# Substitutions in a galectin-directed minibinder

The target was a galectin from Archelosauria, possibly a single domain of the protein. Its site consisted mainly of β-strands, offering backbone hydrogen bonds and hydrophobic side chains interspersed with charged ones.

Target sequence: MCPLHQPSRCPHSFALNMGRAGWDLALHFNPRFESHGDARIIICNSLQGGEWGEEQREPDFPFQQGQDAKICISFDADELTVALSGEQQLTFPNRLGLETVEFLSVEGDFRVKSIKFK

Starting 71-residue binder: PVTEKDEVVTVADNGYYVLAKIDISEDGKDITVTLIYEGGDEDIPEELTRPVTLTFTLENPVSEVEFLLDL

Backbone model:
């Protein structure tokens, strides 16, 4: 479920999704520049069988529009770790317990310049 | 243009293609990347506006993904 409640769209946010399928996400990583009354906050959640879990809200927001962003996500069965610029990182519990990721997608008005797989 | 080198997918700087999805096999080693054309120069050949699919195989299962985004 995308929080698309602005006059007709959800401008100024993006999401990285990782999981088994579009309906089973171990991580929905959703930085919001300005969306649904949220300003400059990172929302993380899980999606299990199409149902969202509890939001984890991270107020330390390192992104700026007009600048490249490097985001590195590592994972195991216990947690996902998101490494951000400025030595910042956050963790999110692997609520689905997925040892592997079979699905990735990117959402929003921003563009992917490259993806590295390790 | 989309390139694959050292397990890196690079999307062309012209910004006309967007990442649609990435599928990874159950063993974590076979990666399929799908890009779709979302506009730009109307003079380009039609075959360059079609979805692009890339498939490659990793030596070890994926455990980390690094994104470089143009915000």
């Amino acid at each position: 479920m995308c929080p698309l409640h602005q006059p007709s769209r959800c401008p100024h946010s993006f999401a990285l999704n990782m999981g088994r399928a579009g309906w089973d996400l171990a991580l929905h990583f959703n930085p919001r520049f300005e969306s649904h009354g949220d300003a400059r906050i990172i929302i993380c959640n899980s999606l299990q069988g199409g149902e969202w879990g509890e939001e984890q809200r991270e107020p330390d927001f390192p992104f700026q529009q007009g600048q490249d962003a490097k985001i590195c996500i590592s994972f195991d069965a216990d947690e996902l770790t998101v490494a951000l610029s400025g030595e910042q990182q956050l963790t999110f519990p692997n609520r689905l317990g997925l040892e592997t990721v079979e699905f990735l997608s990117v959402e929003g008005d921003f563009r992917v310049k490259s993806i590295k797989f390790k | 243009p989309v390139t694959e080198k050292d397990e890196v997918v690079t999307v062309a700087d012209n910004g006309y293609y967007v990442l649609a999805k990435i599928d990874i096999s159950e063993d974590g080693k076979d990666i399929t990347v799908t890009l779709i054309y979302e506009g730009g120069d109307e003079d380009i050949p039609e075959e360059l506006t079609r979805p692009v699919t890339l498939t490659f195989t990793l030596e070890n299962p994926v455990s980390e993904v690094e994104f470089l985004l143009d915000l």

Nothing was measured experimentally; all structures and effects on binding were computed.

## 1. V8W and L58W

In the V8W/L58W variant, the binder's predicted hold was weaker than at the start. Binder Trp58 reached target Val101 and Phe117, but Trp8 lost valine's contact with target Lys116. The binder shifted, exchanging its backbone bonds at positions 7, 9 and 11 for others at 31 and 33. Either bulky ring could have been responsible.

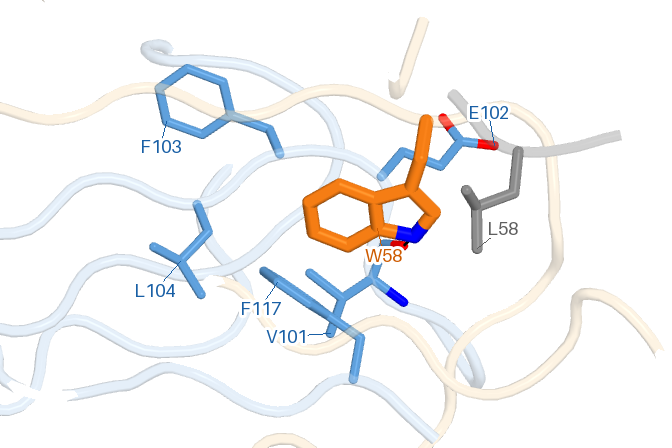
L58W near target Val101 and Phe117, with the old binder overlaid on the new pose (old side chain gray, new orange, target residues blue). These views use one predicted model apiece and draw its polar contacts as dashes; the discussion ignores those that don't recur across predictions.

## 2. L58F and L71S

Versus the starting design, the L58F/L71S variant was predicted to be the weaker binder. Binder Leu71 had rested against target Phe14, Phe63, Ala69 and Phe110. Serine hydrogen-bonded to nearby backbone but kept only Phe110 from that cluster. The lost hydrophobic packing plausibly outweighed binder Phe58's contact with target Phe117.

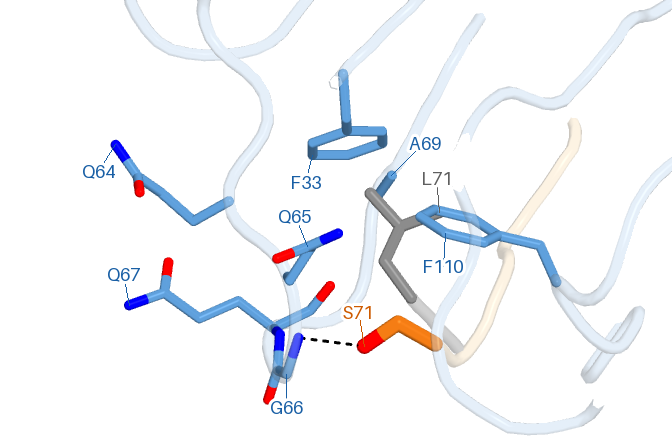
L71S near target Gly66, Gln67, Ala69 and Phe110.

## 3. V18N

In the V18N variant, modelled recognition of the target was better. Valine had made no steady contact, whereas asparagine lay against target Arg111 and hydrogen-bonded to the backbone of Phe110 and Val112. Its amide apparently suited these polar groups, and V18N was carried forward.

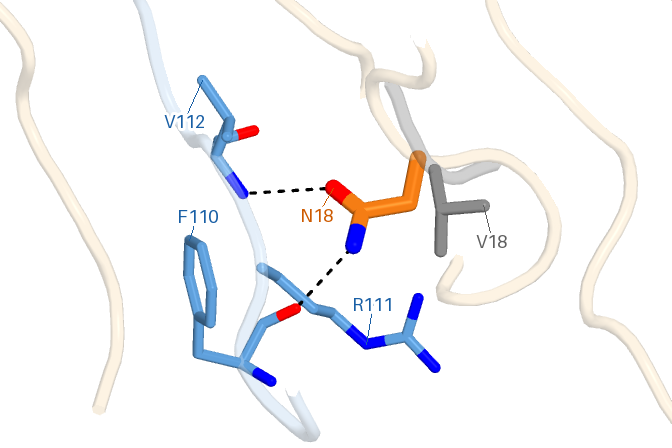
V18N beside target Phe110, Arg111 and Val112.

## 4. E7G and G15Y

With E7G and G15Y, the computed hold was stronger than in the best design so far. Binder Gly7 kept the backbone bond to target Phe117, while Tyr15, unlike the glycine it replaced, bonded through its backbone to target Arg111. Binder Tyr16 and Tyr17 gained contacts as Asn18 lost its earlier ones, suggesting a local rearrangement. Both substitutions were kept, their separate contributions unknown.

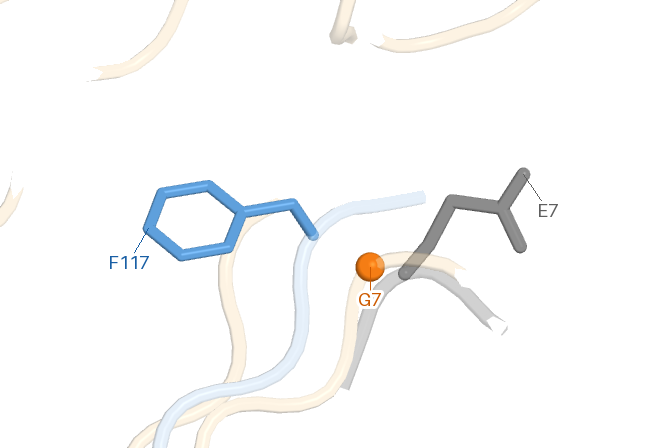
E7G beside target Phe117.

## 5. V9F

Versus the best design so far, V9F gave a far weaker predicted binder. The backbone partner of binder position 9 moved from target Ile115 to Phe117, and that of position 11 from Lys113 to Ile115. The large ring apparently pushed the strand two residues out of register.

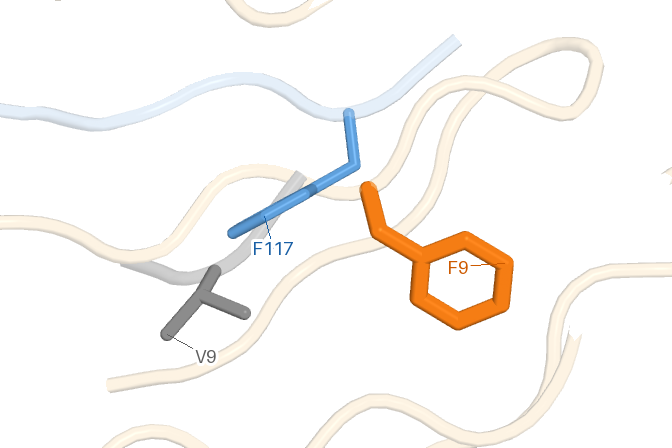
V9F near target Phe117, with the old binder overlaid on the new pose.

## 6. V8L and L68E

In the V8L/L68E variant, predicted recognition was poorer. Binder Leu8 preserved the contact with target Lys116. Binder Glu68 added a hydrogen bond to target Ser114 but approached the negatively charged Asp68 on that chain. Contacts also changed elsewhere, leaving the cause uncertain.

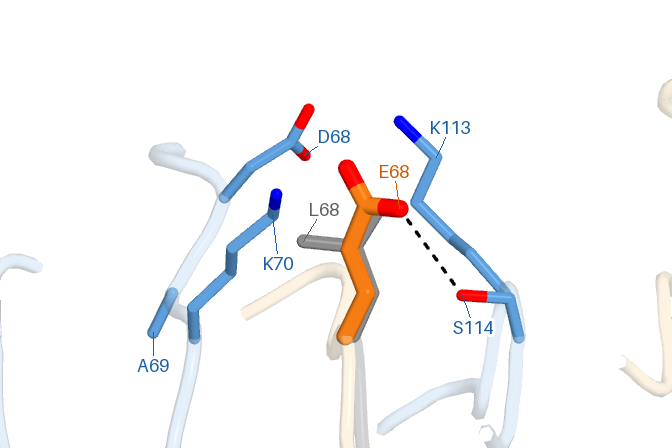
L68E among target Asp68, Lys70, Lys113 and Ser114.

## 7. V9I

With V9I, the modelled hold was essentially unchanged, and valine stayed. The backbone bond to target Ile115 survived, probably because isoleucine, like valine, is β-branched and suits a strand.

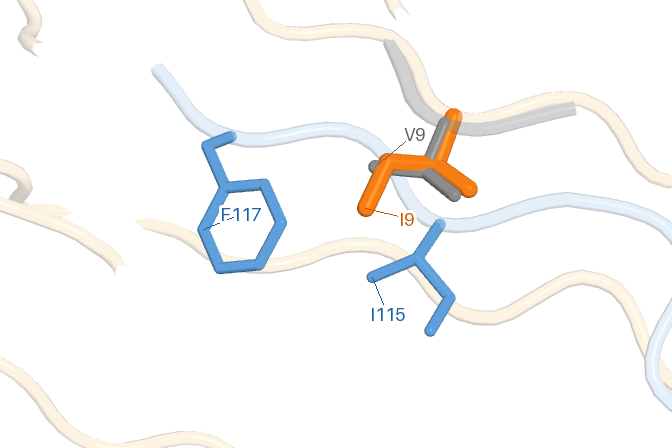
V9I near target Ile115 and Phe117.

## 8. E26D and L68E

The E26D/L68E variant was predicted to bind about as well as the best design so far. Binder Asp26 left a negative charge near target Glu102. Binder Glu68 again approached target Asp68, but now formed a salt bridge with target Lys113, perhaps offsetting the repulsion. Neither substitution was kept.

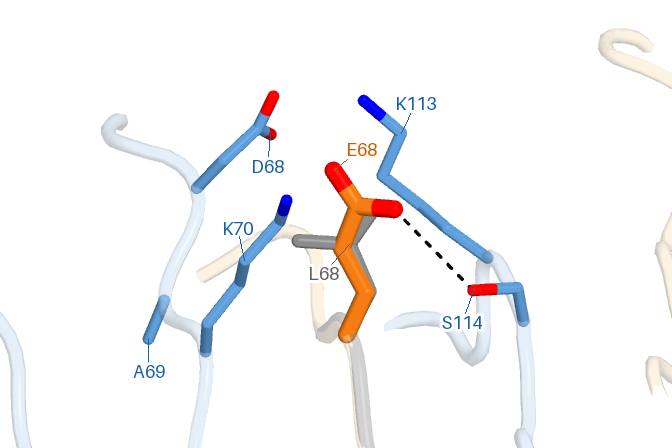
L68E near target Asp68, Lys113 and Ser114.

## 9. K21A and D70I

In the K21A/D70I variant, computed recognition was poorer. Binder position 21 only grazed the target before and after. Binder Ile70 removed a like charge near target Asp68 but sacrificed the salt bridge to Arg111, which also lost its bond to binder Tyr15. Neither substitution could be blamed alone.

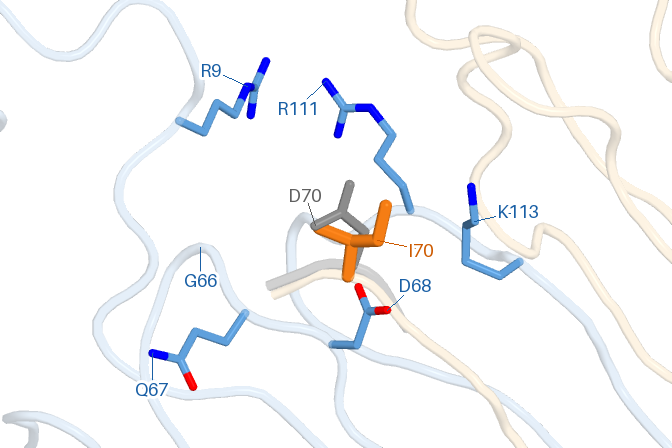
D70I near target Asp68, Arg111 and Lys113.

## 10. L19K and K21I

With L19K and K21I, the predicted hold was about the same, so neither was retained. Binder Lys19 added a salt bridge to target Glu107, while Ile21 merely brushed target Phe103 and Leu104. Salt bridges often yield little because both charges must shed water.

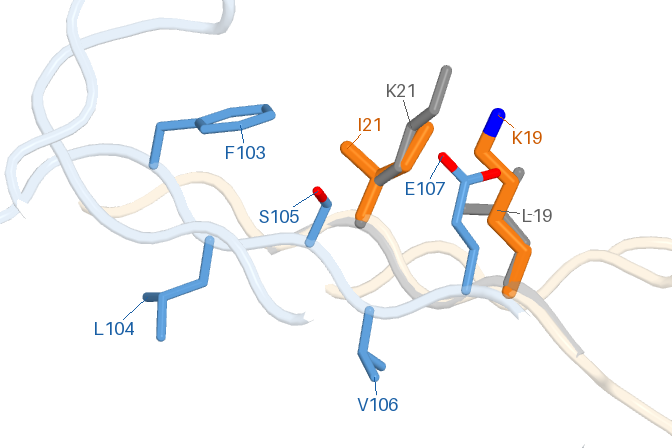
L19K and K21I along target Phe103 to Glu107.

## 11. A12P and K21I

Versus the best design so far, the A12P/K21I variant was the stronger predicted binder. Binder Pro12 kept alanine's backbone bond to target Arg111, and binder Asp13 gained a salt bridge to that arginine. Ile21 again made only glancing contact. Proline may have steadied the loop, although it was never tested alone. Both substitutions were carried forward.

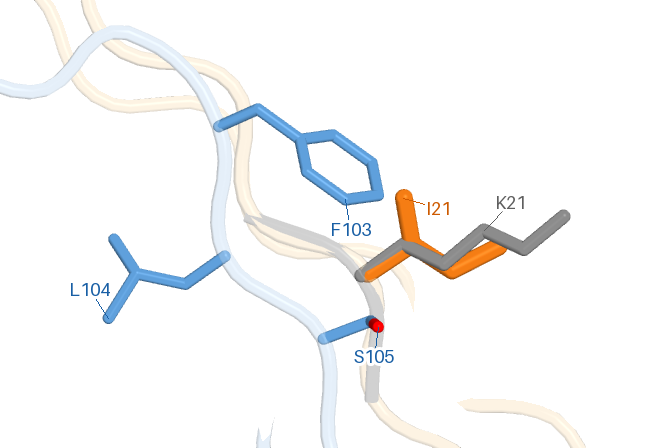
K21I beside target Phe103, Leu104 and Ser105.

## 12. L19K and S63E

In the L19K/S63E variant, modelled recognition was intact but no better. Binder Lys19 again paired with target Glu107. Binder Glu63 kept serine's bond to target Lys118, which required only backbone atoms. Neither substitution was adopted.

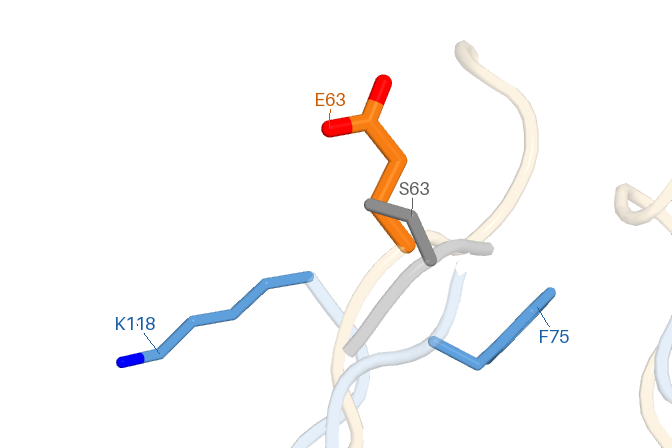
S63E near target Phe75 and Lys118.

## 13. I22M

With I22M, the computed hold was essentially unchanged, and isoleucine stayed. Methionine preserved the packing against target Leu104, Ile115 and Phe117 and also reached Ser105. A flexible hydrophobic chain apparently served equally well.

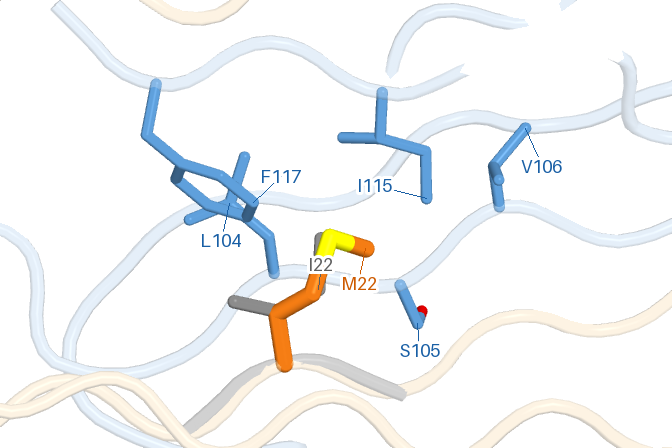
I22M among target Leu104, Ser105, Ile115 and Phe117.

## 14. A20I

The A20I variant was predicted to roughly match the best design so far and was not kept. Isoleucine added packing against target Val106, Phe110, Val112 and Ile115, but binder Ile22 lost its contact with Ile115. The two binder side chains may have competed for space.

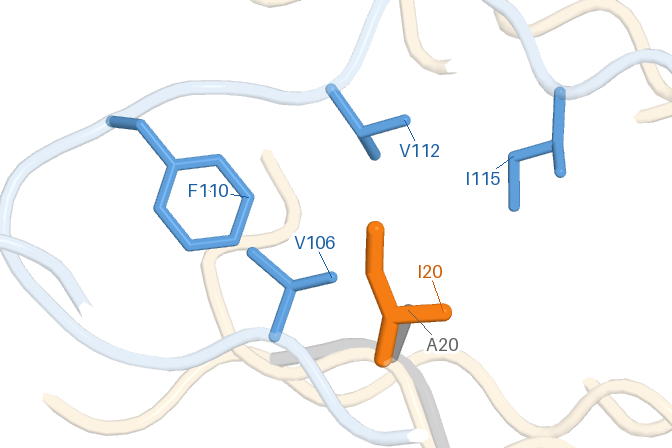
A20I among target Val106, Phe110, Val112 and Ile115.

## 15. I22Y and D70V

In the I22Y/D70V variant, predicted recognition was far poorer. Binder Tyr22 touched the same residues as methionine had, though its rigid ring may have fitted badly. Target Arg111 lost its salt bridges to binder positions 13 and 70 and its hydrogen bonds to positions 12 and 15. Crowding, the disrupted network or both could explain the decline.

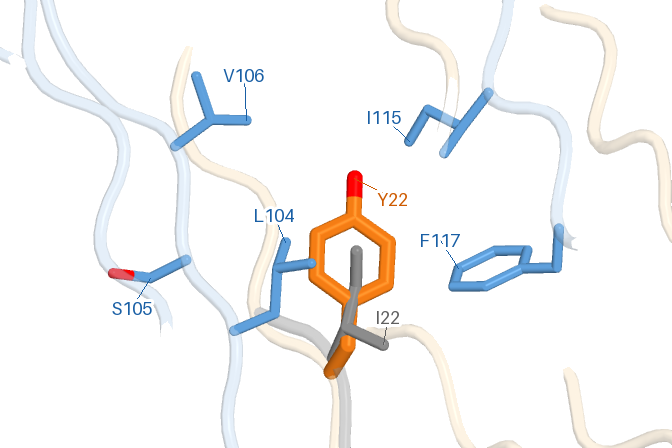
I22Y among target Leu104, Ser105, Ile115 and Phe117.

## 16. L68N

With L68N, the modelled hold was about the same, and leucine stayed. Asparagine still lay against target Lys70 and Lys113 and kept the backbone bonds to Lys113 and Ser114, suggesting that this position did not require a hydrophobic side chain.

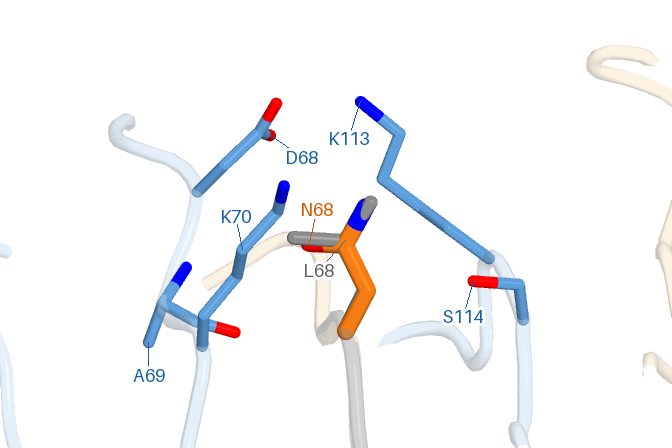
L68N near target Lys70, Lys113 and Ser114.

## 17. V9I and E38I

Versus the best design so far, V9I/E38I was predicted to be a comparable binder. Binder Ile9 again kept the backbone bond to target Ile115. E38I removed a like charge near target Glu107, but isoleucine scarcely reached that residue. Neither substitution was retained.

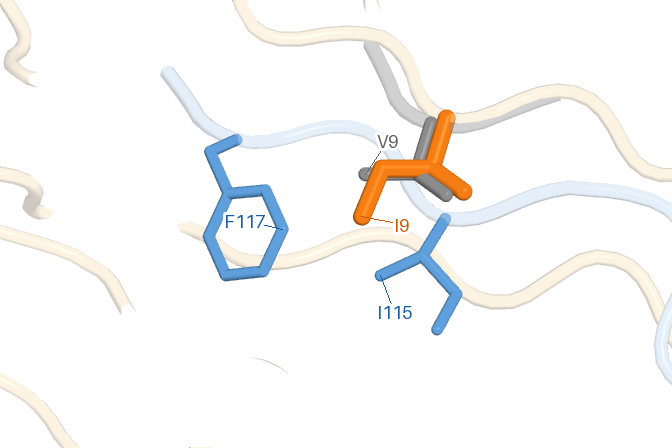
V9I beside target Ile115 and Phe117.

## 18. F56L and D70A

In the F56L/D70A variant, computed recognition was essentially unchanged, and neither substitution was kept. Binder Leu56 still met target Phe117. Binder Ala70 lost the salt bridge to target Arg111 but also the repulsion from target Asp68. The bridge therefore seemed dispensable, and the earlier declines involving position 70 may have reflected β-branching or the accompanying substitutions.

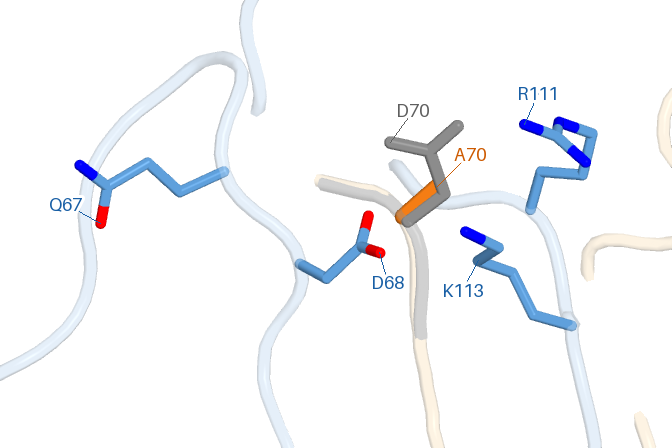
D70A near target Asp68, Arg111 and Lys113.

## The final design and what the target wants

The best design overall was variant 11, carrying E7G, A12P, G15Y, V18N and K21I. It was predicted to bind far better than the start, with a confidently modelled interface.

Final sequence: PVTEKDGVVTVPDNYYYNLAIIDISEDGKDITVTLIYEGGDEDIPEELTRPVTLTFTLENPVSEVEFLLDL

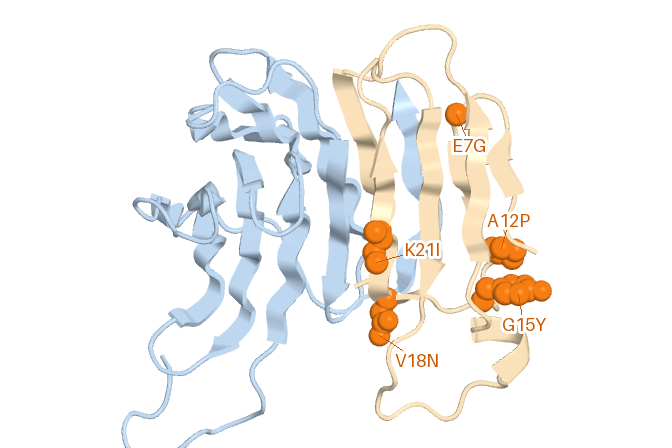
The final complex, with the target pale blue, the binder pale orange and side chains differing from the start as orange spheres.

The predictions favored a binder that paired its backbone with the target's strands along binder positions 7–11, 17–24 and 63–71. Hydrophobic side chains accompanied that pairing: isoleucine or methionine at 22, together with Val65 and Phe67, met the surface around target Leu104, Ile115 and Phe117, while binder Leu71 met target Phe14 and Phe63. Valine or isoleucine at binder position 9 preserved the register.

Every predicted improvement brought new contacts around target Arg111, favoring binder Asn18 and the pairs Gly7/Tyr15 and Pro12/Ile21. Binder position 68 tolerated asparagine, while extra packing at 20 or a salt bridge from 19 offered no evident gain.

The predictions argued most clearly against phenylalanine at binder position 9. Paired substitutions also suggested caution with larger residues at 8, aromatic rings at 22 or 58, alanine at 21, β-branched residues at 70 and a small polar residue at 71.